**Biochemist:** An arginine, one place from the end of the target chain, sits at the site this nanobody faces. The target is a bacterial arsenate reductase.

Target: MSETLRIYHNARCSKSRAACALVREQGFEPEVVEYLKSPPSRSELAELLRKLGMPAVSIVRKGEDIYKSEYQGRELNEEQWLDAVVKHPILIERPIVVRGERAVVARPPERVLELLRD

Starting nanobody: QVQLVESGGGLVQAGDSLRLSCAASGRTYLIIRMGWFRQAPGKERERVASIKLIRRITDYADSVKGRFTISRDNAKRTLYLQMNTLKPEDTAVYYCAAKGFTGETYWGQGTQVTVSS

Predicted complex (target, then binder):
Amino acid sequence: MSETLRIYHNARCSKSRAACALVREQGFEPEVVEYLKSPPSRSELAELLRKLGMPAVSIVRKGEDIYKSEYQGRELNEEQWLDAVVKHPILIERPIVVRGERAVVARPPERVLELLRD
Amino acid sequence: QVQLVESGGGLVQAGDSLRLSCAASGRTYLIIRMGWFRQAPGKERERVASIKLIRRITDYADSVKGRFTISRDNAKRTLYLQMNTLKPEDTAVYYCAAKGFTGETYWGQGTQVTVSS
């Protein structure tokens, strides 16, 4: 148990629920972060994106009303996208699963299995 | 679906070592267990070694314990079989196999290992 799994979770999301279930089925107890209730800080989000190896825009949920009203059609740079996601945590794609220096967007949920491997 | 491709087989002499590789591609995140099987002419396919990718639990056939080592490089999605102190009775076609989370088993094409005395 060198590193605890952390799941950025939304209980209303079927894929988020499935990822949690898979982790538990394999004998791991994840730290569940309800990111809408306890939003990540800017530095936490930046670190998450580094571990994912992904730009901020790639984890933005473009189906959300706030995206459509405030961001659709705009050309934002990396820092501006970080600011947007920090301001509006609903924009964060879920689930995101982190273990140590590794992270995945668990879509499909089975991608969490990669993190369970030593 | 998952594709498996073996390599590293060949003709060697008794006492030699060989390392087999199995490259996995496709939906490799589904794989929970991998293994090596072998089939000599006129014999049934037999399990040689297996590894559960979570926690790296390994298991070996009695005939190869202490001589063969199974391992996996998760970053390269490659399974290995290090075969030391090879014997003529190790001569066989060696197959890579993977078991998916949903129960499917995937097989490679096989690679020939021939050990001469």
């Amino acid at each position: 148990m060198s590193e605890t799994l952390r799941i950025y979770h939304n209980a209303r999301c079927s894929k988020s629920r499935a990822a949690c279930a898979l982790v538990r089925e394999q004998g791991f107890e994840p730290e569940v972060v309800e990111y809408l209730k306890s939003p990540p800080s800017r530095s936490e989000l930046a670190e998450l994106l580094r571990k994912l190896g992904m730009p901020a825009v790639s984890i933005v949920r473009k189906g959300e009303d706030i995206y459509k009203s405030e961001y659709q059609g705009r050309e934002l740079n990396e820092e501006q996208w970080l600011d947007a996601v920090v301001k509006h945590p609903i924009l964060i794609e879920r689930p995101i699963v982190v273990r140590g220096e590794r992270a995945v967007v668990a879509r499909p949920p089975e991608r969490v299995l990669e993190l369970l491997r030593d | 679906q998952v594709q498996l491709v073996e390599s590293g087989g060949g003709l060697v002499q008794a006492g030699d070592s060989l390392r087999l590789s199995c490259a996995a591609s496709g939906r490799t995140y589904l794989i929970i267990r991998m293994g090596w099987f072998r089939q000599a002419p006129g014999k049934e396919r037999e399990r040689v070694a297996s590894i559960k990718l979570i926690r790296r639990i390994t298991d070996y056939a009695d005939s190869v314990k202490g001589r063969f080592t199974i391992s996996r490089d998760n970053a390269k999605r490659t399974l290995y079989l290090q075969m030391n102190t090879l014997k003529p009775e190790d001569t066989a076609v060696y197959y890579c196999a993977a078991k998916g989370f949903t129960g499917e088993t995937y097989w490679g094409q096989g690679t020939q290992v021939t050990v001469s005395s």

How do they meet?

**Structural biologist:** The structures here are models, so every effect on binding is a prediction rather than a measurement. Target Arg117 hydrogen-bonds to the binder's backbone at Thr28 and Ile31 in CDR1, and rests against binder Leu53 and Asn74. Binder Tyr29 lies across target Pro108, Glu110, Arg111 and Glu114. From CDR2, Ile54 and Arg55 meet target Phe28, while Phe101 of CDR3 touches target Leu22 and Leu113.

**Biochemist:** Does the interface suffer with phenylalanine in place of binder Tyr29 and isoleucine in place of both Leu30 and Leu53?

**Structural biologist:** Yes, predicted binding suffers badly. The original residues touch the target's Glu110 patch and Arg117, but this mutant cannot be placed reliably, so contacts cannot explain the loss.

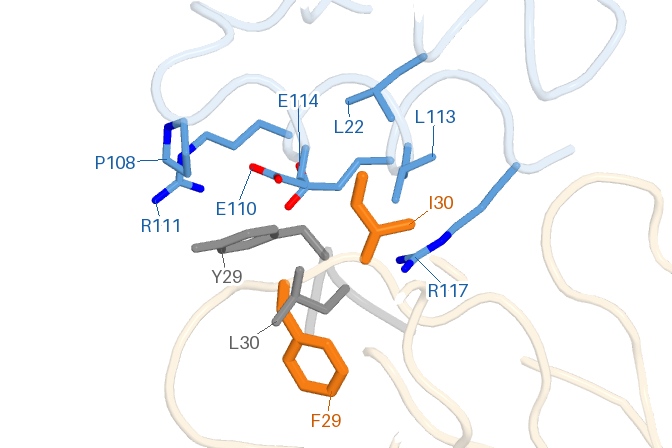
Phenylalanine in place of Tyr29 and isoleucine in place of Leu30 (old gray, new orange), overlaid on the earlier pose near target Glu110 and Arg111 (blue). These views use one predicted model apiece and draw its polar contacts as dashes; only those that persist from model to model count as bonds in the text.

**Biochemist:** Stronger binder, weaker or no change: leucine in place of Ile32, arginine in place of Ile57 and aspartate in place of Thr102?

**Structural biologist:** Stronger, as modelled, and this becomes the baseline. Residue 32 only grazes target Leu113 either way, and the other two make no lasting contact. The binder's backbone at Leu53, Arg55 and Arg56 gains hydrogen bonds to target Asp118, suggesting an indirect effect on how CDR2 sits.

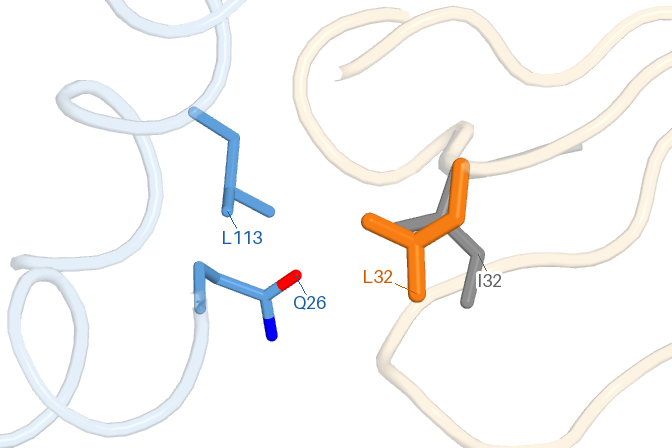
Leucine in place of Ile32, with target Gln26 and Leu113.

**Biochemist:** How would glycine in place of Leu30 and serine in place of Gly100 alter engagement?

**Structural biologist:** They strengthen predicted engagement, and both join the baseline. Leu30 rests on target Glu110, whereas glycine just brushes Glu110, Leu113 and Arg117. Position 100 in CDR3 has no stable contact either way, and binder Leu53 loses its bond to target Asp118. The gain isn't obvious from this; perhaps glycine lets CDR1 settle more comfortably.

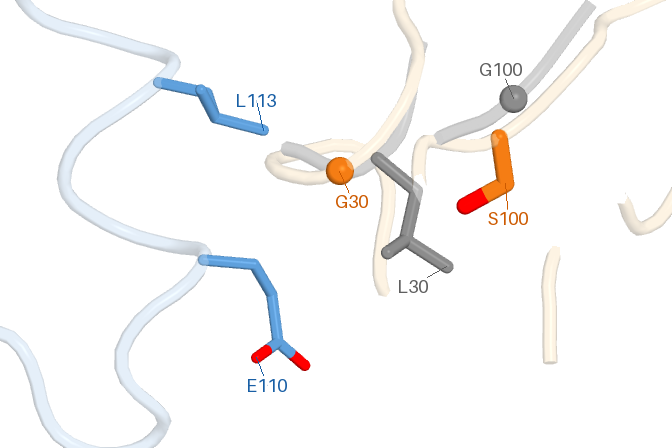
Glycine in place of Leu30 and serine in place of Gly100, with target Glu110 and Leu113.

**Biochemist:** Good or bad for binding: leucine in place of Tyr29 and glutamate in place of Ile31?

**Structural biologist:** Very bad, by prediction, with no dependable pose. Leucine may cover the target's Glu110 patch less well than a ring, and glutamate adds charge where the binder's backbone holds target Arg117. Either could matter.

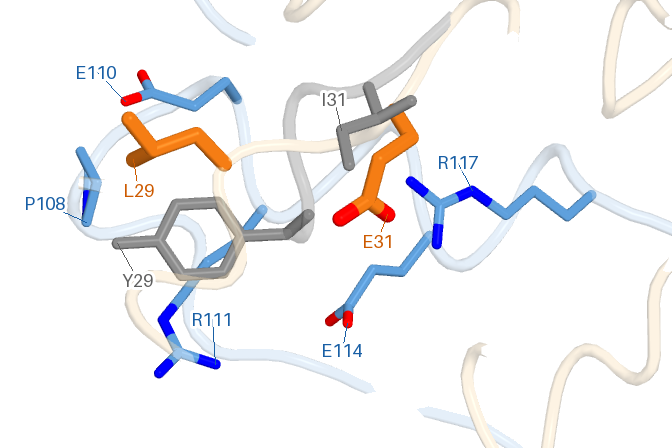
Leucine in place of Tyr29 and glutamate in place of Ile31, overlaid on the earlier pose near target Glu110 and Arg117.

**Biochemist:** Is there harm in leucine in place of Gly30, valine in place of Ile31 and threonine in place of Arg33?

**Structural biologist:** Yes, binding is expected to suffer. Leucine regains its contact with target Glu110, valine keeps the backbone bond to target Arg117, and position 33 stays unengaged. Binder Asn74 even gains a bond to target Asp118, so added contacts need not mean a better design.

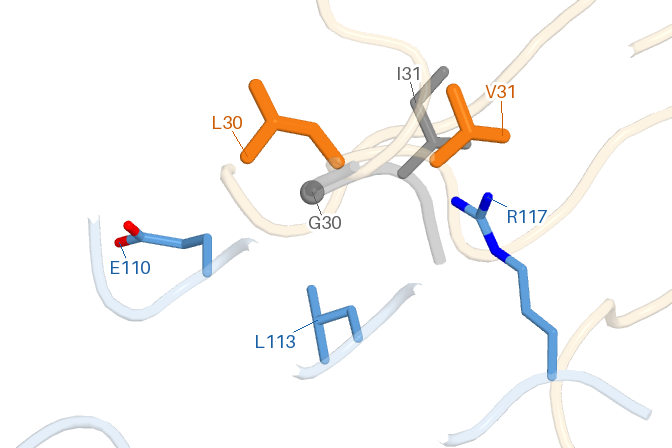
Leucine in place of Gly30 and valine in place of Ile31, with target Glu110 and Arg117.

**Biochemist:** How would you classify lysine in place of Tyr29 with arginine in place of Gly30?

**Structural biologist:** A much weaker predicted binder. Lysine keeps the backbone bond that Tyr29 makes to target Arg117 in the baseline, but loses the ring's packing. Arg30 forms a salt bridge with target Glu114 while approaching target Arg111, so repulsion may offset that attraction.

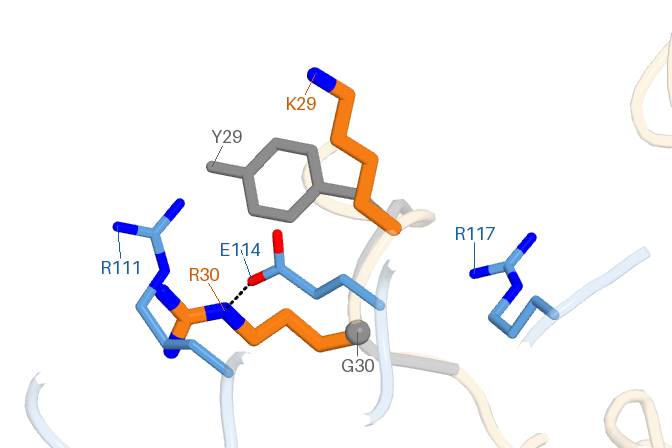
Lysine in place of Tyr29 and arginine in place of Gly30, with the old binder overlaid, near target Arg111 and Glu114.

**Biochemist:** What happens to engagement with valine in place of Thr28 and leucine in place of Gly30?

**Structural biologist:** It weakens in the model. Valine preserves the backbone bond to target Arg117, and leucine again leans on target Glu110. Leucine's recurrence suggests that bulk at position 30 is costly, though it never changes alone.

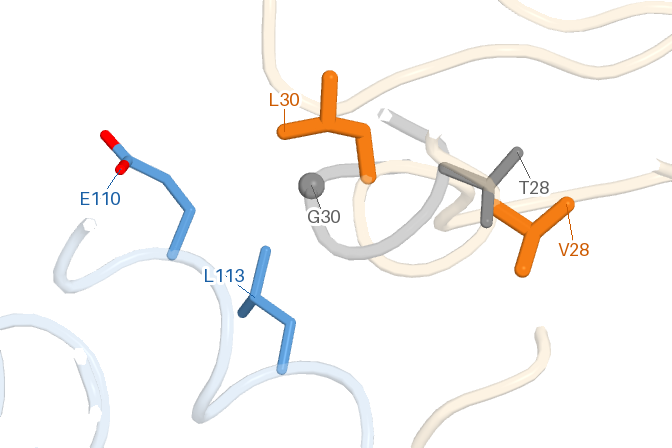
Valine in place of Thr28 and leucine in place of Gly30, with target Glu110 and Leu113.

**Biochemist:** In CDR2, is valine in place of Ile54 with leucine in place of Arg56 good or bad?

**Structural biologist:** Bad for predicted binding. Ile54 nestles against target Gln26, Phe28 and Leu116; the shorter valine no longer reaches Gln26 and may underfill this patch. Position 56 only skims target Asp118 either way. Binder Asn74 and Phe101 also lose their packing against target Arg117 and Leu113, respectively.

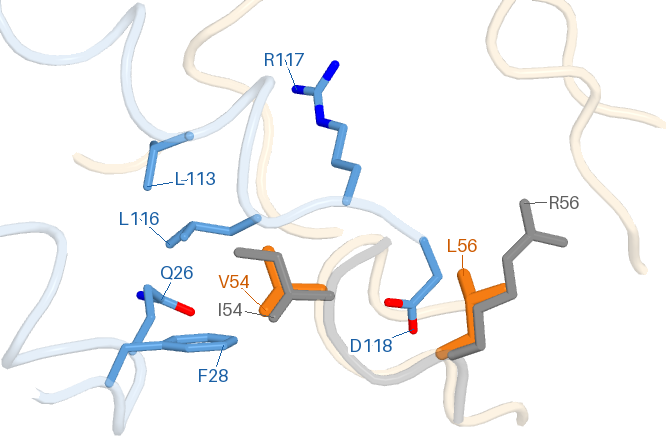
Valine in place of Ile54 and leucine in place of Arg56, with target Gln26, Phe28 and Asp118.

**Biochemist:** Would tyrosine in place of Arg27 and methionine in place of Tyr29 damage the interface?

**Structural biologist:** Yes, computed binding falls sharply. Arg27 hardly reaches target Pro108, while Tyr27 both touches and hydrogen-bonds to target Glu110. Methionine retains most of Tyr29's contacts but misses Pro108, and binder Arg55 loses a bond to the backbone of target Gln26. A flexible chain may be a poor substitute for the ring.

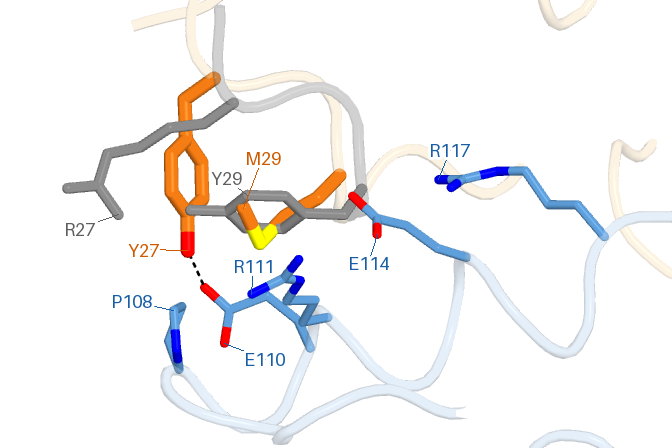
Tyrosine in place of Arg27 and methionine in place of Tyr29, with target Pro108 and Glu110.

**Biochemist:** Stronger, weaker or unchanged: leucine in place of Gly30, valine in place of Ile31 and serine in place of Asp102?

**Structural biologist:** Far weaker, by prediction. Leucine meets target Glu110 and valine's backbone holds target Arg117, but binder Asn74 slips off that arginine. The drop exceeds that of the earlier mutant with this pair, hinting that Asp102 matters, although neither it nor serine steadily touches the target.

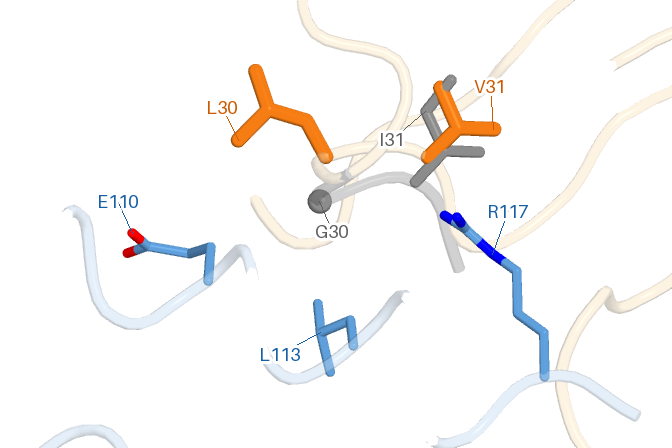
Leucine in place of Gly30 and valine in place of Ile31, with target Glu110, Leu113 and Arg117.

**Biochemist:** How does engagement respond to proline in place of Thr28 and asparagine in place of Tyr29?

**Structural biologist:** It is predicted to weaken greatly, and no trustworthy pose emerges. Proline could distort the backbone that holds target Arg117, while asparagine offers much less packing surface than tyrosine.

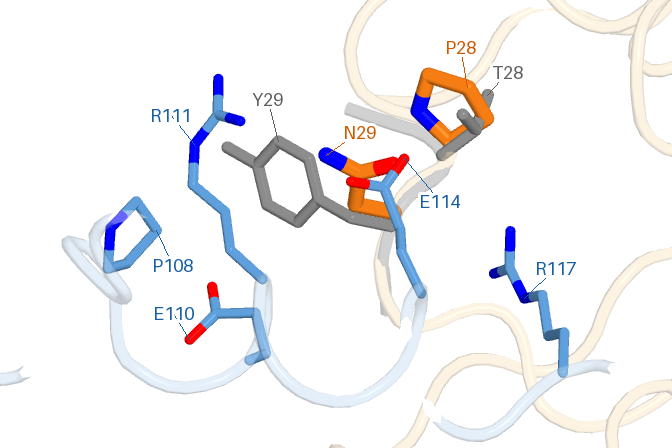
Proline in place of Thr28 and asparagine in place of Tyr29, overlaid on the earlier pose near target Pro108 and Arg117.

**Biochemist:** Good or bad: serine in place of both Tyr29 and Arg56, plus asparagine in place of Phe101?

**Structural biologist:** Very bad for modelled binding. Tyr29's packing disappears, as does Phe101's against target Glu110 and Leu113. Ser56 hydrogen-bonds to target Asp118 and Asn101 to target Glu114, but these bonds apparently cannot replace the aromatic surfaces.

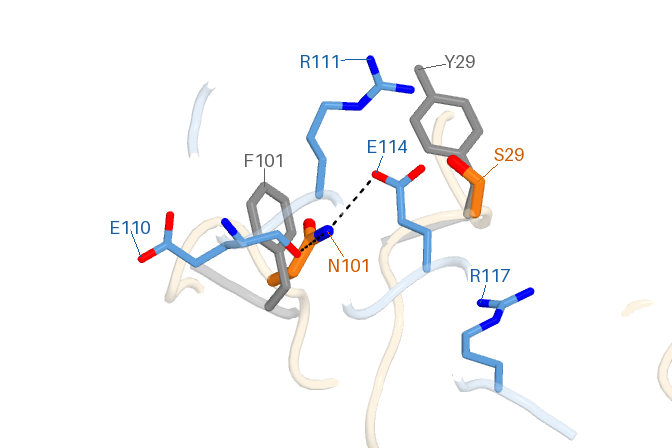
Serine in place of Tyr29 and asparagine in place of Phe101, with the old binder overlaid, near target Glu110 and Glu114.

**Biochemist:** Do arginine in place of Gly30 and isoleucine in place of Leu32 hurt the interface?

**Structural biologist:** Yes, predicted binding suffers severely. Arginine gains a salt bridge to target Glu110, but isoleucine only grazes target Leu113, where the baseline's Leu32 packs. Crowding at 30 or a looser fit at 32 may outweigh the charge pairing.

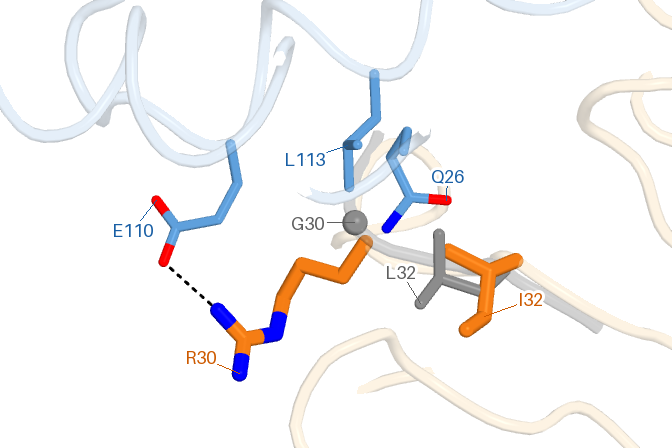
Arginine in place of Gly30 and isoleucine in place of Leu32, with target Glu110 and Leu113.

**Biochemist:** Where would you sort histidine in place of Tyr29 with serine in place of Gly30?

**Structural biologist:** Among the much weaker predicted binders. Histidine still meets target Glu110, Arg111 and Glu114 but loses Pro108, and serine touches as lightly as glycine. The smaller ring or reduced backbone freedom could be responsible.

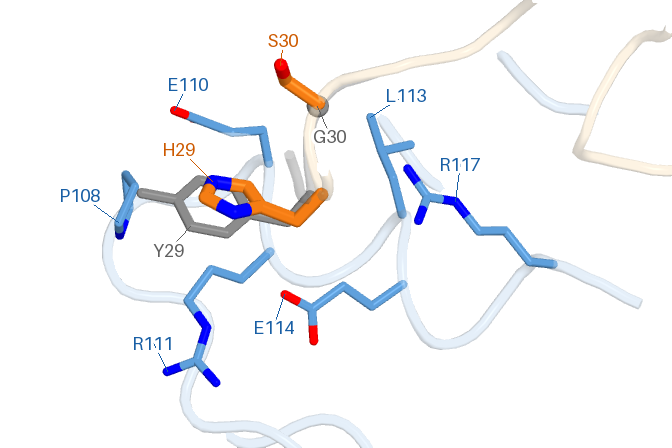
Histidine in place of Tyr29 and serine in place of Gly30, with target Pro108 and Glu110.

**Biochemist:** What would glutamate in place of Leu32 and asparagine in place of Arg55 do to engagement?

**Structural biologist:** Weaken it greatly, as modelled, leaving the pose uncertain. Glutamate would put charge beside the target's nonpolar Leu113. Asparagine may be too short to copy Arg55, which lies on target Phe28 and bonds to the backbone of target Gln26 and Gly27.

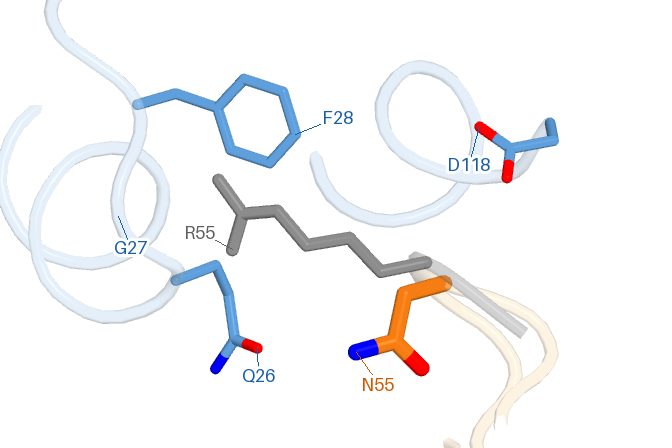
Asparagine in place of Arg55, overlaid on the earlier pose near target Gln26, Gly27 and Phe28.

**Biochemist:** Good or bad: alanine in place of Thr28, histidine in place of Tyr29 and tyrosine in place of Leu53?

**Structural biologist:** Very bad, the prediction says. All three original residues contact target Arg117, but without a credible pose the loss cannot be traced to any one.

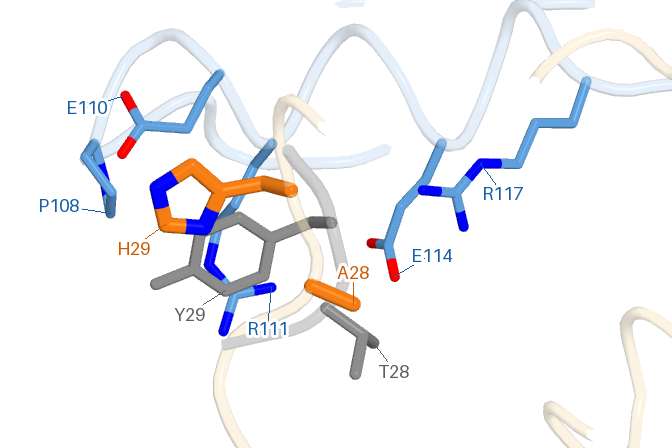
Alanine in place of Thr28 and histidine in place of Tyr29, overlaid on the earlier pose near target Glu114 and Arg117.

**Biochemist:** Does phenylalanine in place of Tyr29 with isoleucine in place of Gly30 damage binding?

**Structural biologist:** Yes, the expected loss is large, and the mutant has no reliable placement. Phenylalanine keeps a ring for the target's Glu110 patch, so the missing hydroxyl or the bulk at 30 may be the cause.

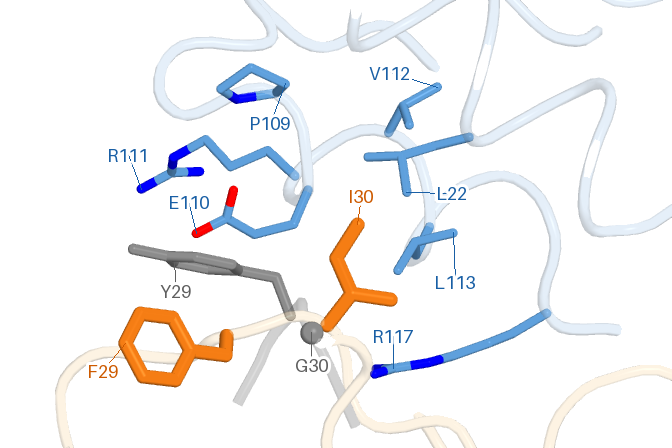
Phenylalanine in place of Tyr29 and isoleucine in place of Gly30, overlaid on the earlier pose near target Glu110 and Leu113.

**Biochemist:** Which design comes out best?

**Structural biologist:** The baseline carrying Gly30, Leu32, Arg57, Ser100 and Asp102. It is predicted to be far better than the start, with moderate confidence in its interface.

Final nanobody: QVQLVESGGGLVQAGDSLRLSCAASGRTYGILRMGWFRQAPGKERERVASIKLIRRRTDYADSVKGRFTISRDNAKRTLYLQMNTLKPEDTAVYYCAAKSFDGETYWGQGTQVTVSS

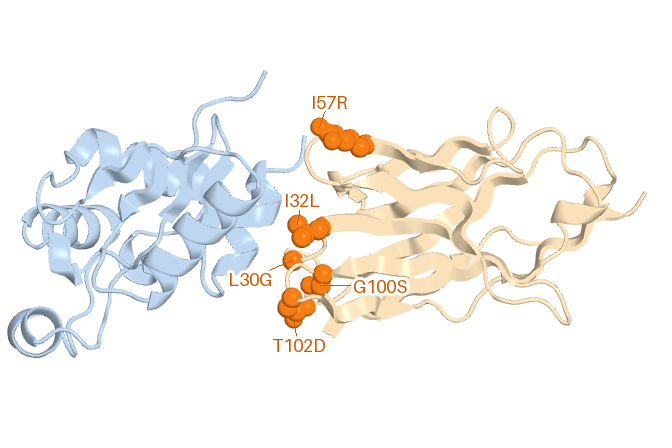
The final complex, with the target pale blue, the binder pale orange and side chains that differ from the start as orange spheres.

**Biochemist:** So what does this target want from a binder?

**Structural biologist:** The predictions favor a CDR1 backbone that holds target Arg117 through positions 28, 29 and 31, with Leu53 and framework Asn74 alongside. They favor tyrosine at 29 across the target's Glu110 patch, glycine at 30, and nonpolar Leu32 and Phe101 against target Leu113. In CDR2, they favor isoleucine's bulk at 54 and arginine's reach at 55 around target Phe28.

They argue against replacing Tyr29, enlarging residue 30, or trading packing for extra hydrogen bonds and salt bridges. Every mutant combines changes, so each preference at a single position remains an inference.